Client: The target is thioredoxin, a small bacterial redox protein; the binder is an antibody Fv, a VH paired with a VL. I number each chain sequentially from its first residue.
Target sequence: MAAQITDATFEASVLKSAIPVLIDFWAPWCGPCRAMGPVIDELAAEYEGKVLIVKMNVDDNPATPSKYGIRAIPTLILFKNGEVVEQVTGAVSKSSIKDMIAQKALG
Starting binder, VH then VL: VH: QVQLQQPGAELVKPGASVKLSCKASGYTSTEYEMHWVKQRPGRGLEWIGRIVPETGKAKYNEKFKSKATLTVDKPSSTAYMQLSSLTSEDSAVYYCARAEFDDDGGMQYWGQGTTLTVSS VL: QAVVTQESALTTSPGETVTLTCRSSTGDGADLNYANWVQEKPDHLFTGLIGGATIRLPGVPARFSGSLIGDKAALTITGAQTEDEAIYFCALRLIDPTVFGGGTKLTVL
How does this design sit? Please mark binder residues VH or VL, so that unmarked ones are the target's.

Consultant: It sits over the loop around W29 and C30, with the acidic pair D59 and D60 to one side and the stretch from I70 to I73 to the other. VH covers the acids: R50 and K57 in its second loop form salt bridges with D59 and D60, and K59 lies against D59. E33 in its first loop is also near D59, like charge facing like. In the third loop, F101 rests on P28 and its backbone hydrogen-bonds to R34, while D104 pairs with R34 and hydrogen-bonds to the backbone of G31. On VL, first-loop Y34 covers W29, C30 and I73 and bonds to I73's backbone. Third-loop R93 lies on W29, and I95 nestles among V58, I70, R71 and I73. Poses and outcomes alike are computed by a structure prediction model; no experiment confirms them.

Client: Trial 1 makes three swaps: E to T at position 33 and D to W at position 102 in VH, and L to F at position 94 in VL. VH D102 is only near R34, and VL L94 only near W29. Does predicted binding to the target get worse or better?

Consultant: Worse, most likely, and by a wide margin. The model no longer settles on a pose, so there are no new contacts to read. One plausible strain is the bulky, uncharged W replacing a small acid near R34, but the three swaps are not separated. The starting design remains the working design.

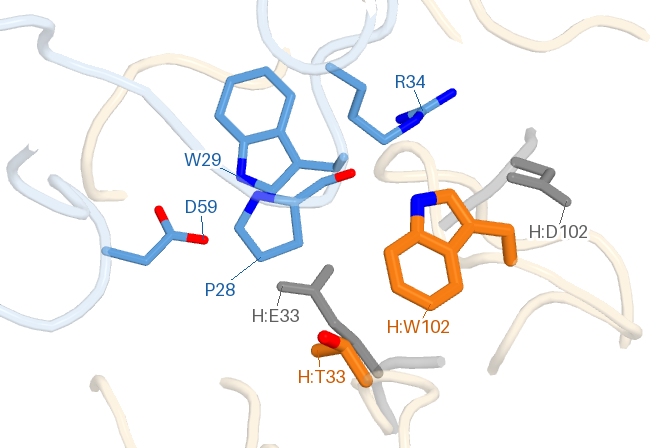
E to T at position 33 and D to W at position 102 in VH, laid onto the earlier pose near P28, W29, R34 and D59, with old side chains gray, new ones orange and target residues blue. Only one of the repeated predictions is pictured each time, with dashes for its possible hydrogen bonds; the description keeps to bonds found in a majority of the models.

Client: Trial 2 swaps K to R at position 57 and G to R at position 105, both in VH. K57 holds the salt bridge with D60; G105 merely comes near W29. Is the result predicted to be a stronger binder than the working design, or a weaker one?

Consultant: A much weaker one, by prediction, again without a dependable pose. K to R keeps the positive charge, so the long charged side chain replacing glycine at 105 is the readier suspect, though nothing isolates it. The working design is unchanged.

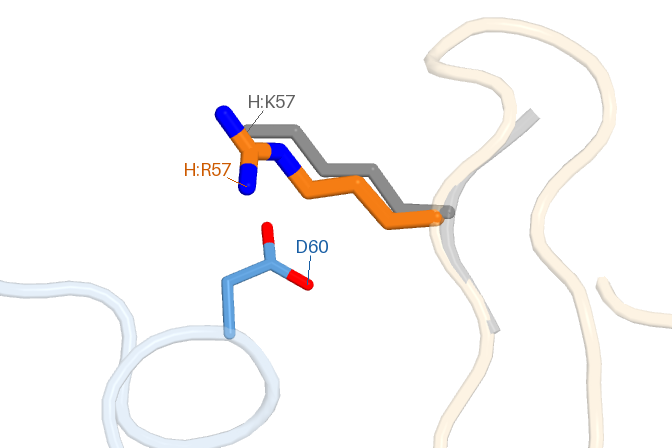
K to R at position 57 in VH, laid onto the earlier pose beside D60.

Client: Trial 3 is in VL: Y to N at position 34 and I to V at position 95. Y34 covers W29, C30 and I73 and bonds to I73's backbone; I95 sits among V58, I70, R71 and I73. Is the predicted binding weaker than the working design's?

Consultant: No; better binding is predicted. VL N34 still touches W29 and C30 and keeps the bond to I73's backbone. V95 gives up I73 but gains a backbone-to-backbone hydrogen bond with R71. Perhaps the smaller polar N keeps what matters with less bulk, though the swaps came together. Both carry forward into the working design.

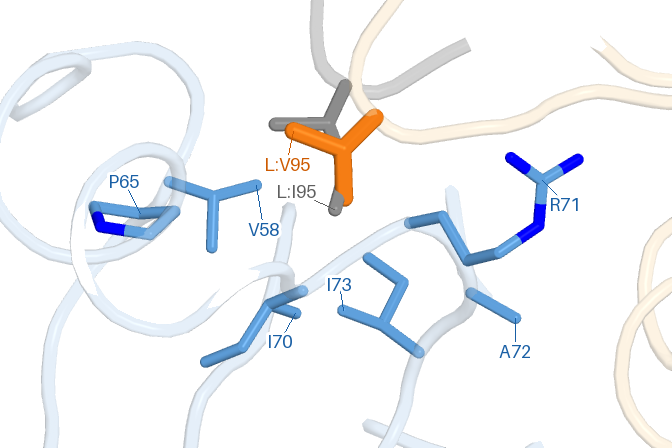
I to V at position 95 in VL, among V58, P65, I70, R71, A72 and I73.

Client: Trial 4 swaps N back to Y at position 34 in VL, keeps V95, and adds L to F at position 94. N34 has the contacts you just gave; L94 now lies on R71 and A72. If we make these swaps, do we lose predicted affinity?

Consultant: Yes, predicted affinity falls sharply. VL Y34 regains I73 and adds A72, while F94 rests on R71 alone. VL D31 loses its salt bridge with R71, which may be part of the cost. Otherwise the contacts look fuller, not poorer, so they don't fully explain the drop. The working design keeps N34 and L94.

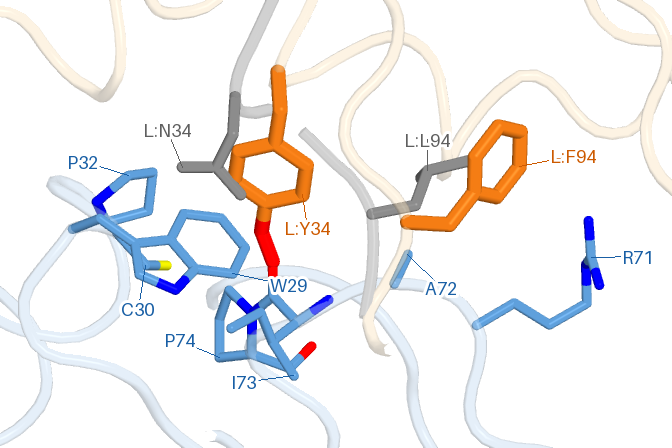
N to Y at position 34 and L to F at position 94 in VL, near W29, C30, P32, R71, A72, I73 and P74.

Client: Trial 5 makes three VH swaps: E to V at position 33, K to H at position 59, F to L at position 101. In the working design E33 lies on W29 but near D59's like charge, K59 pairs with D59, and F101 covers P28 and W29 with its backbone bonded to R34. Better or worse, by prediction?

Consultant: Worse, most likely. VH V33 still covers W29, but H59 only comes near D59. L101 reaches W29 and R34, losing P28 and the backbone bond. VH D104 also loses its salt bridge with R34. Weaker charge pairing is a likely reason, without singling out one swap. The working design stands.

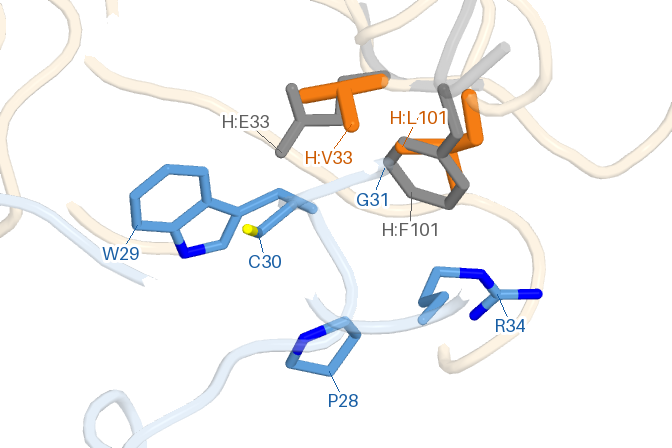
F to L at position 101 and E to V at position 33 in VH, near P28, W29, C30, G31 and R34.

Client: Trial 6 swaps F to Y at position 101 and D to E at position 102 in VH. F101 has those same contacts with P28, W29 and R34; D102 is merely near R34. Is a stronger binder than the working design predicted, or a weaker one?

Consultant: A stronger one, by prediction. Yet the listed contacts don't change: VH Y101 covers P28 and W29 and keeps its backbone bond to R34, and E102 stays near R34 without settling on it. The contacts therefore don't explain the gain. The working design now carries Y101 and E102.

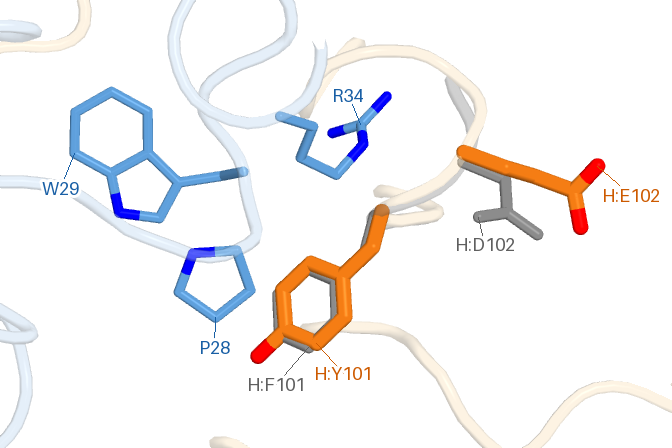
F to Y at position 101 and D to E at position 102 in VH, near P28, W29 and R34.

Client: Trial 7 swaps A to D at position 30 and L to I at position 94 in VL. A30, in the first loop, rests on T89; L94 lies on R71 and A72. Is weaker binding predicted?

Consultant: Yes, the prediction is weaker binding. VL D30 hovers near R71, A72 and T89, and I94 is only near R71. VL R93 gains a salt bridge with D59, but D31 loses its own with R71. A second acid next to D31 may disturb that pairing. Neither swap is kept.

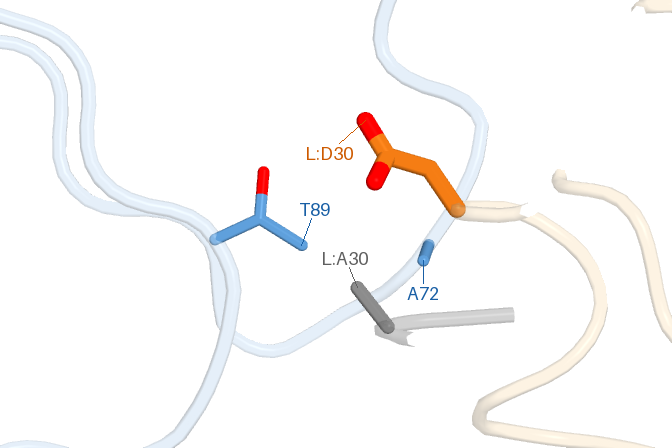
A to D at position 30 in VL, near A72 and T89.

Client: Trial 8 makes three VL swaps: I to L at position 55, V to I at position 95, D to I at position 96. V95 touches V58, I70 and R71 and shares the backbone bond with R71; 55 and 96 have no steady contact. Do we lose predicted affinity?

Consultant: No, we gain it, by prediction. VL I95 recovers I73 and keeps everything V95 had. Elsewhere, VH K59 bonds to D59's backbone, and VH G105 forms a backbone-to-backbone bond with W29. VL L55 and I96 still touch nothing steadily. The larger greasy side chain at 95 probably fills its pocket better, but its share of the gain is unproven. All three swaps join the working design.

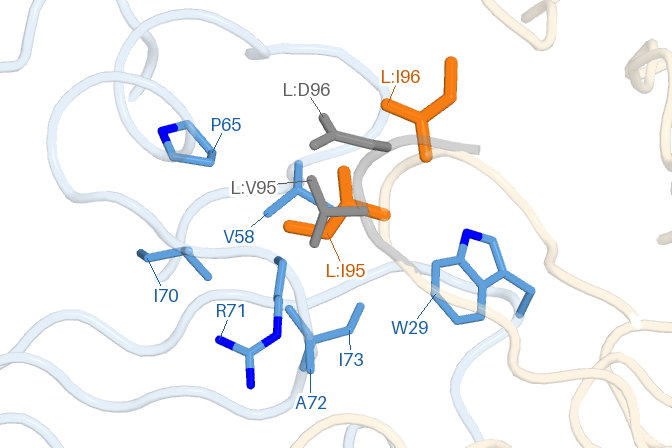
V to I at position 95 and D to I at position 96 in VL, near W29, V58, P65, I70, R71, A72 and I73.

Client: Trial 9 swaps E to K at position 31 and E to D at position 100 in VH. Neither residue has a steady target contact. Better or worse, by prediction?

Consultant: Most likely neither. The new residues make no steady contact either, so even reversing the charge at 31 probably matters little at this distance. The working design stays put.

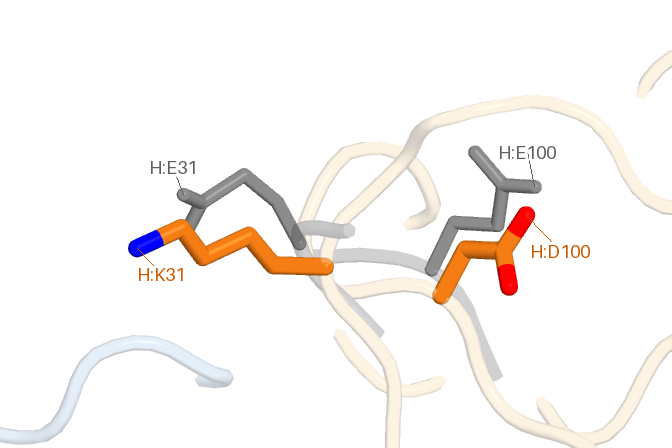
E to K at position 31 and E to D at position 100 in VH, with no target residue close enough to draw.

Client: Trial 10 swaps Y to F at position 101 and E to D at position 102 in VH, undoing trial 6 within the newer working design. Y101 covers P28 and W29 with its backbone bonded to R34; E102 is near R34. Is the variant predicted to be stronger or weaker?

Consultant: A weaker binder, by prediction. Once more the contacts are the same on both sides, so they offer no reason. What the result does add is agreement with trial 6: the Y and E pair is favored over F and D. Y101 and E102 stay.

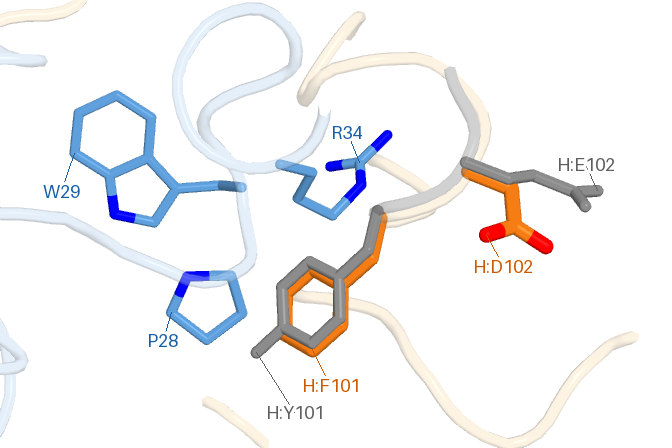
Y to F at position 101 and E to D at position 102 in VH, near P28, W29 and R34.

Client: Trial 11 swaps Y to F at position 101 and D to E at position 104 in VH, and N to S at position 33 in VL. VH D104 lies on G31 and pairs with R34; VL N33 is near P32, I73, T89 and G90. Is the predicted binding weaker than the working design's?

Consultant: Yes, much weaker binding is predicted. VH F101 keeps only P28, and E104 keeps G31 but not the salt bridge. VL S33 is near I73 alone, and VL D31 loses its salt bridge with R71. E has D's charge, so its extra length may be what spoils the pairing at 104. The working design is unchanged.

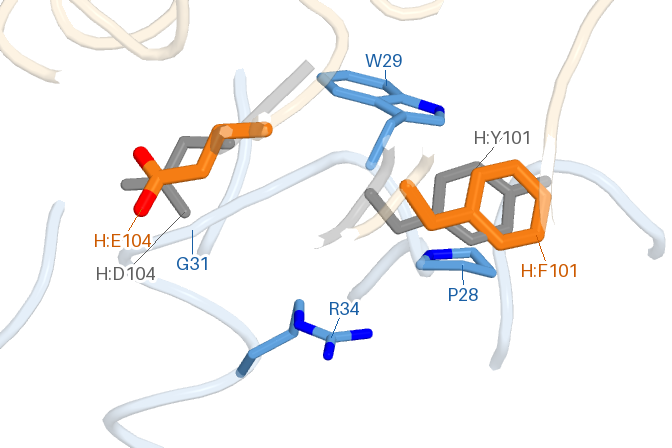
Y to F at position 101 and D to E at position 104 in VH, near P28, W29, G31 and R34.

Client: Trial 12 swaps E to F at position 33 and D to T at position 104 in VH. E33 lies on W29 near D59's like charge; D104 holds G31 and R34. Do we lose predicted affinity?

Consultant: Yes, predicted affinity falls steeply, and no reliable pose emerges. T carries no charge to pair with R34, a likely part of the loss, though F33 arrives with it. The working design keeps both acids.

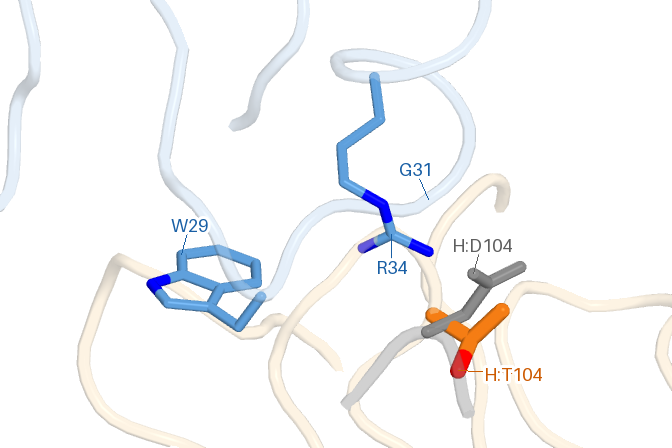
D to T at position 104 in VH, laid onto the earlier pose near W29, G31 and R34.

Client: Trial 13 swaps E to Y at position 102 in VH, and N to Q at position 33 and R to K at position 93 in VL. VH E102 and VL N33 have only loose contacts; VL R93 lies on W29. Better or worse, by prediction?

Consultant: Worse, most likely, despite some new contacts. VH Y102 now lies on R34, VL Q33 bonds to the backbone of A91, and VL K93 stays on W29. But VL D31 loses its salt bridge with R71, which the new contacts may not repay. None of the three is kept.

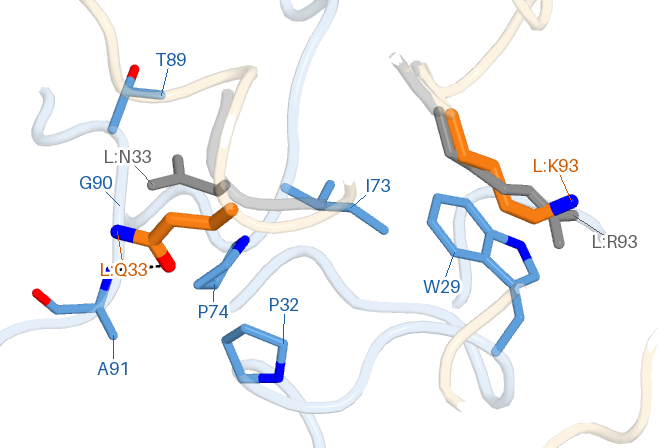
N to Q at position 33 and R to K at position 93 in VL, near W29, P32, I73, P74, T89, G90 and A91.

Client: Trial 14 swaps Y to F at position 101 in VH and L to Y at position 94 in VL. VH Y101 has its usual contacts; VL L94 is now only near W29, R71 and A72. Is the variant predicted to be stronger or weaker?

Consultant: Neither; the prediction is equivalent binding. VH F101 keeps all of Y101's contacts. VL Y94 settles on R71 and A72, and VL N33 on P32, while VL D31 again loses its salt bridge. The added packing may offset that loss. With no gain, the working design stays.

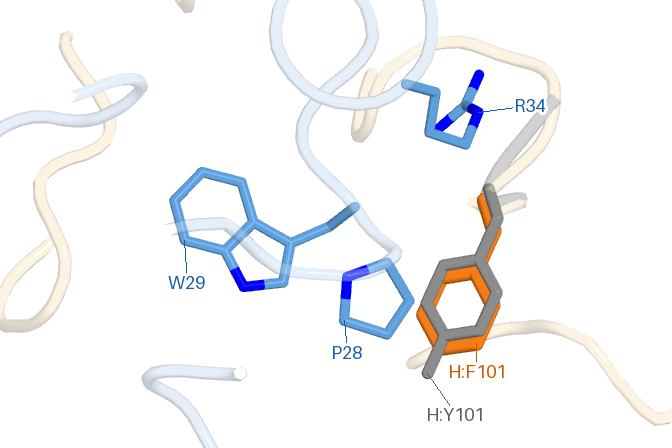
Y to F at position 101 in VH, near P28, W29 and R34.

Client: Trial 15 swaps Y to F at position 101 in VH, and D to T at position 31 and R to Y at position 93 in VL. VL D31 lies on R71 and pairs with it; VL R93 covers W29. Is weaker binding predicted?

Consultant: Yes, far weaker binding is predicted, and the pose is lost. T at VL 31 cannot offer R71 a charge, a reasonable suspect, but R93 changes in the same step. The working design holds.

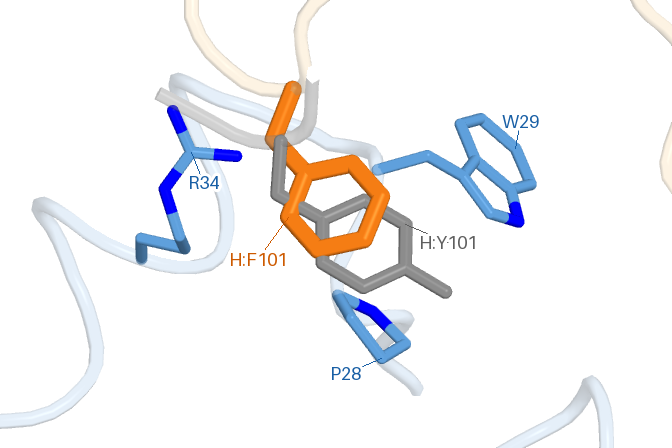
Y to F at position 101 in VH, near P28, W29 and R34.

Client: Trial 16 swaps D to W at position 28 and I to Y at position 95 in VL. D28 is only near R71; I95 touches V58, I70, R71 and I73 and shares the backbone bond with R71. Do we lose predicted affinity?

Consultant: Yes, a large predicted loss. VL W28 lies on R71. VL Y95 bonds to V58's backbone and touches V58, P65 and R71, keeping the backbone bond but losing I70 and I73. A bulkier, more polar side chain probably suits that greasy pocket poorly. I95 and D28 stay.

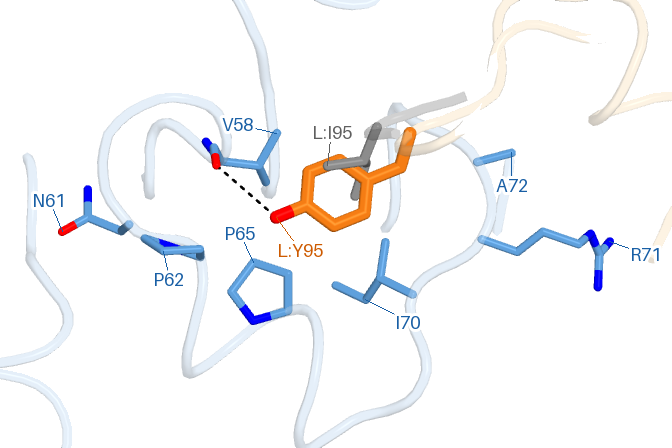
I to Y at position 95 in VL, near V58, N61, P62, P65, I70, R71 and A72.

Client: Trial 17 swaps L to M at position 32 and N to H at position 34 in VL. L32 has no steady contact; N34 touches W29 and C30 and bonds to I73's backbone. Better or worse, by prediction?

Consultant: Worse, most likely. VL H34 keeps those contacts and adds P32, and M32 still touches nothing steadily. But VH D104 trades its salt bridge with R34 for a bond to G31's backbone. The larger ring at VL 34 may shift the fit slightly. The working design is unchanged.

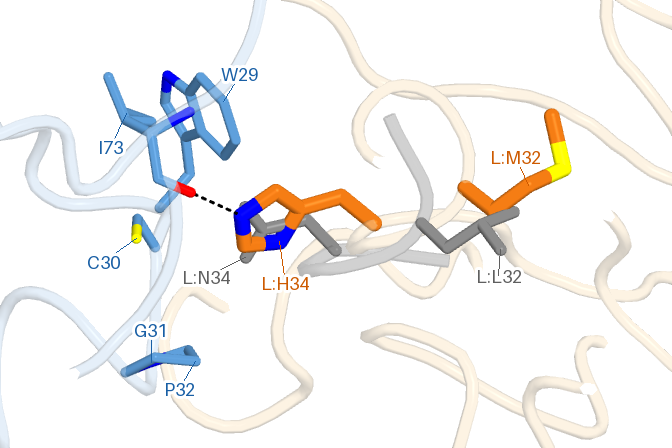
N to H at position 34 and L to M at position 32 in VL, near W29, C30, G31, P32 and I73.

Client: So which design stands at the end?

Consultant: The one from trial 8, predicted to bind far more strongly than the start. It differs by Y101 and E102 in VH, and by N34, L55 and I96 in VL; VL 95 is back to its original I.
Final binder, VH then VL: VH: QVQLQQPGAELVKPGASVKLSCKASGYTSTEYEMHWVKQRPGRGLEWIGRIVPETGKAKYNEKFKSKATLTVDKPSSTAYMQLSSLTSEDSAVYYCARAEYEDDGGMQYWGQGTTLTVSS VL: QAVVTQESALTTSPGETVTLTCRSSTGDGADLNNANWVQEKPDHLFTGLIGGATLRLPGVPARFSGSLIGDKAALTITGAQTEDEAIYFCALRLIIPTVFGGGTKLTVL

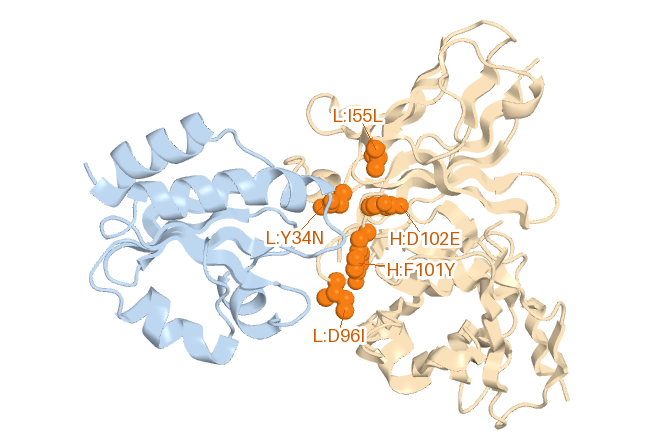
The whole final complex, target pale blue and binder pale orange, with side chains that differ from the start as orange spheres.

Client: What does this target want from a binder?

Consultant: The predictions favor charges matched to its own. D59 and D60 call for positive side chains at VH 50, 57 and 59, although 50 is never varied and the others change only alongside other swaps. R34 favors an acid at VH 104, and D looks better than the longer E. R71 favors D at VL 31, though trial 14 loses that salt bridge at no net predicted cost.

Around W29, C30 and I73, a compact polar N at VL 34 fares better than Y or H. Among V58, I70 and I73, VL 95 wants a greasy, mid-sized side chain: I or V serves, while Y comes with a large predicted loss. VH 101 wants an aromatic on P28 and W29; Y has the edge, but F can match it in the right company. VL R93 also covers W29; K keeps that contact, but its own effect is unclear.

Avoid bulk at VH 105, where G lies close to W29, and avoid an extra acid at VL 30. Both cautions rest on combined swaps, so hold them loosely.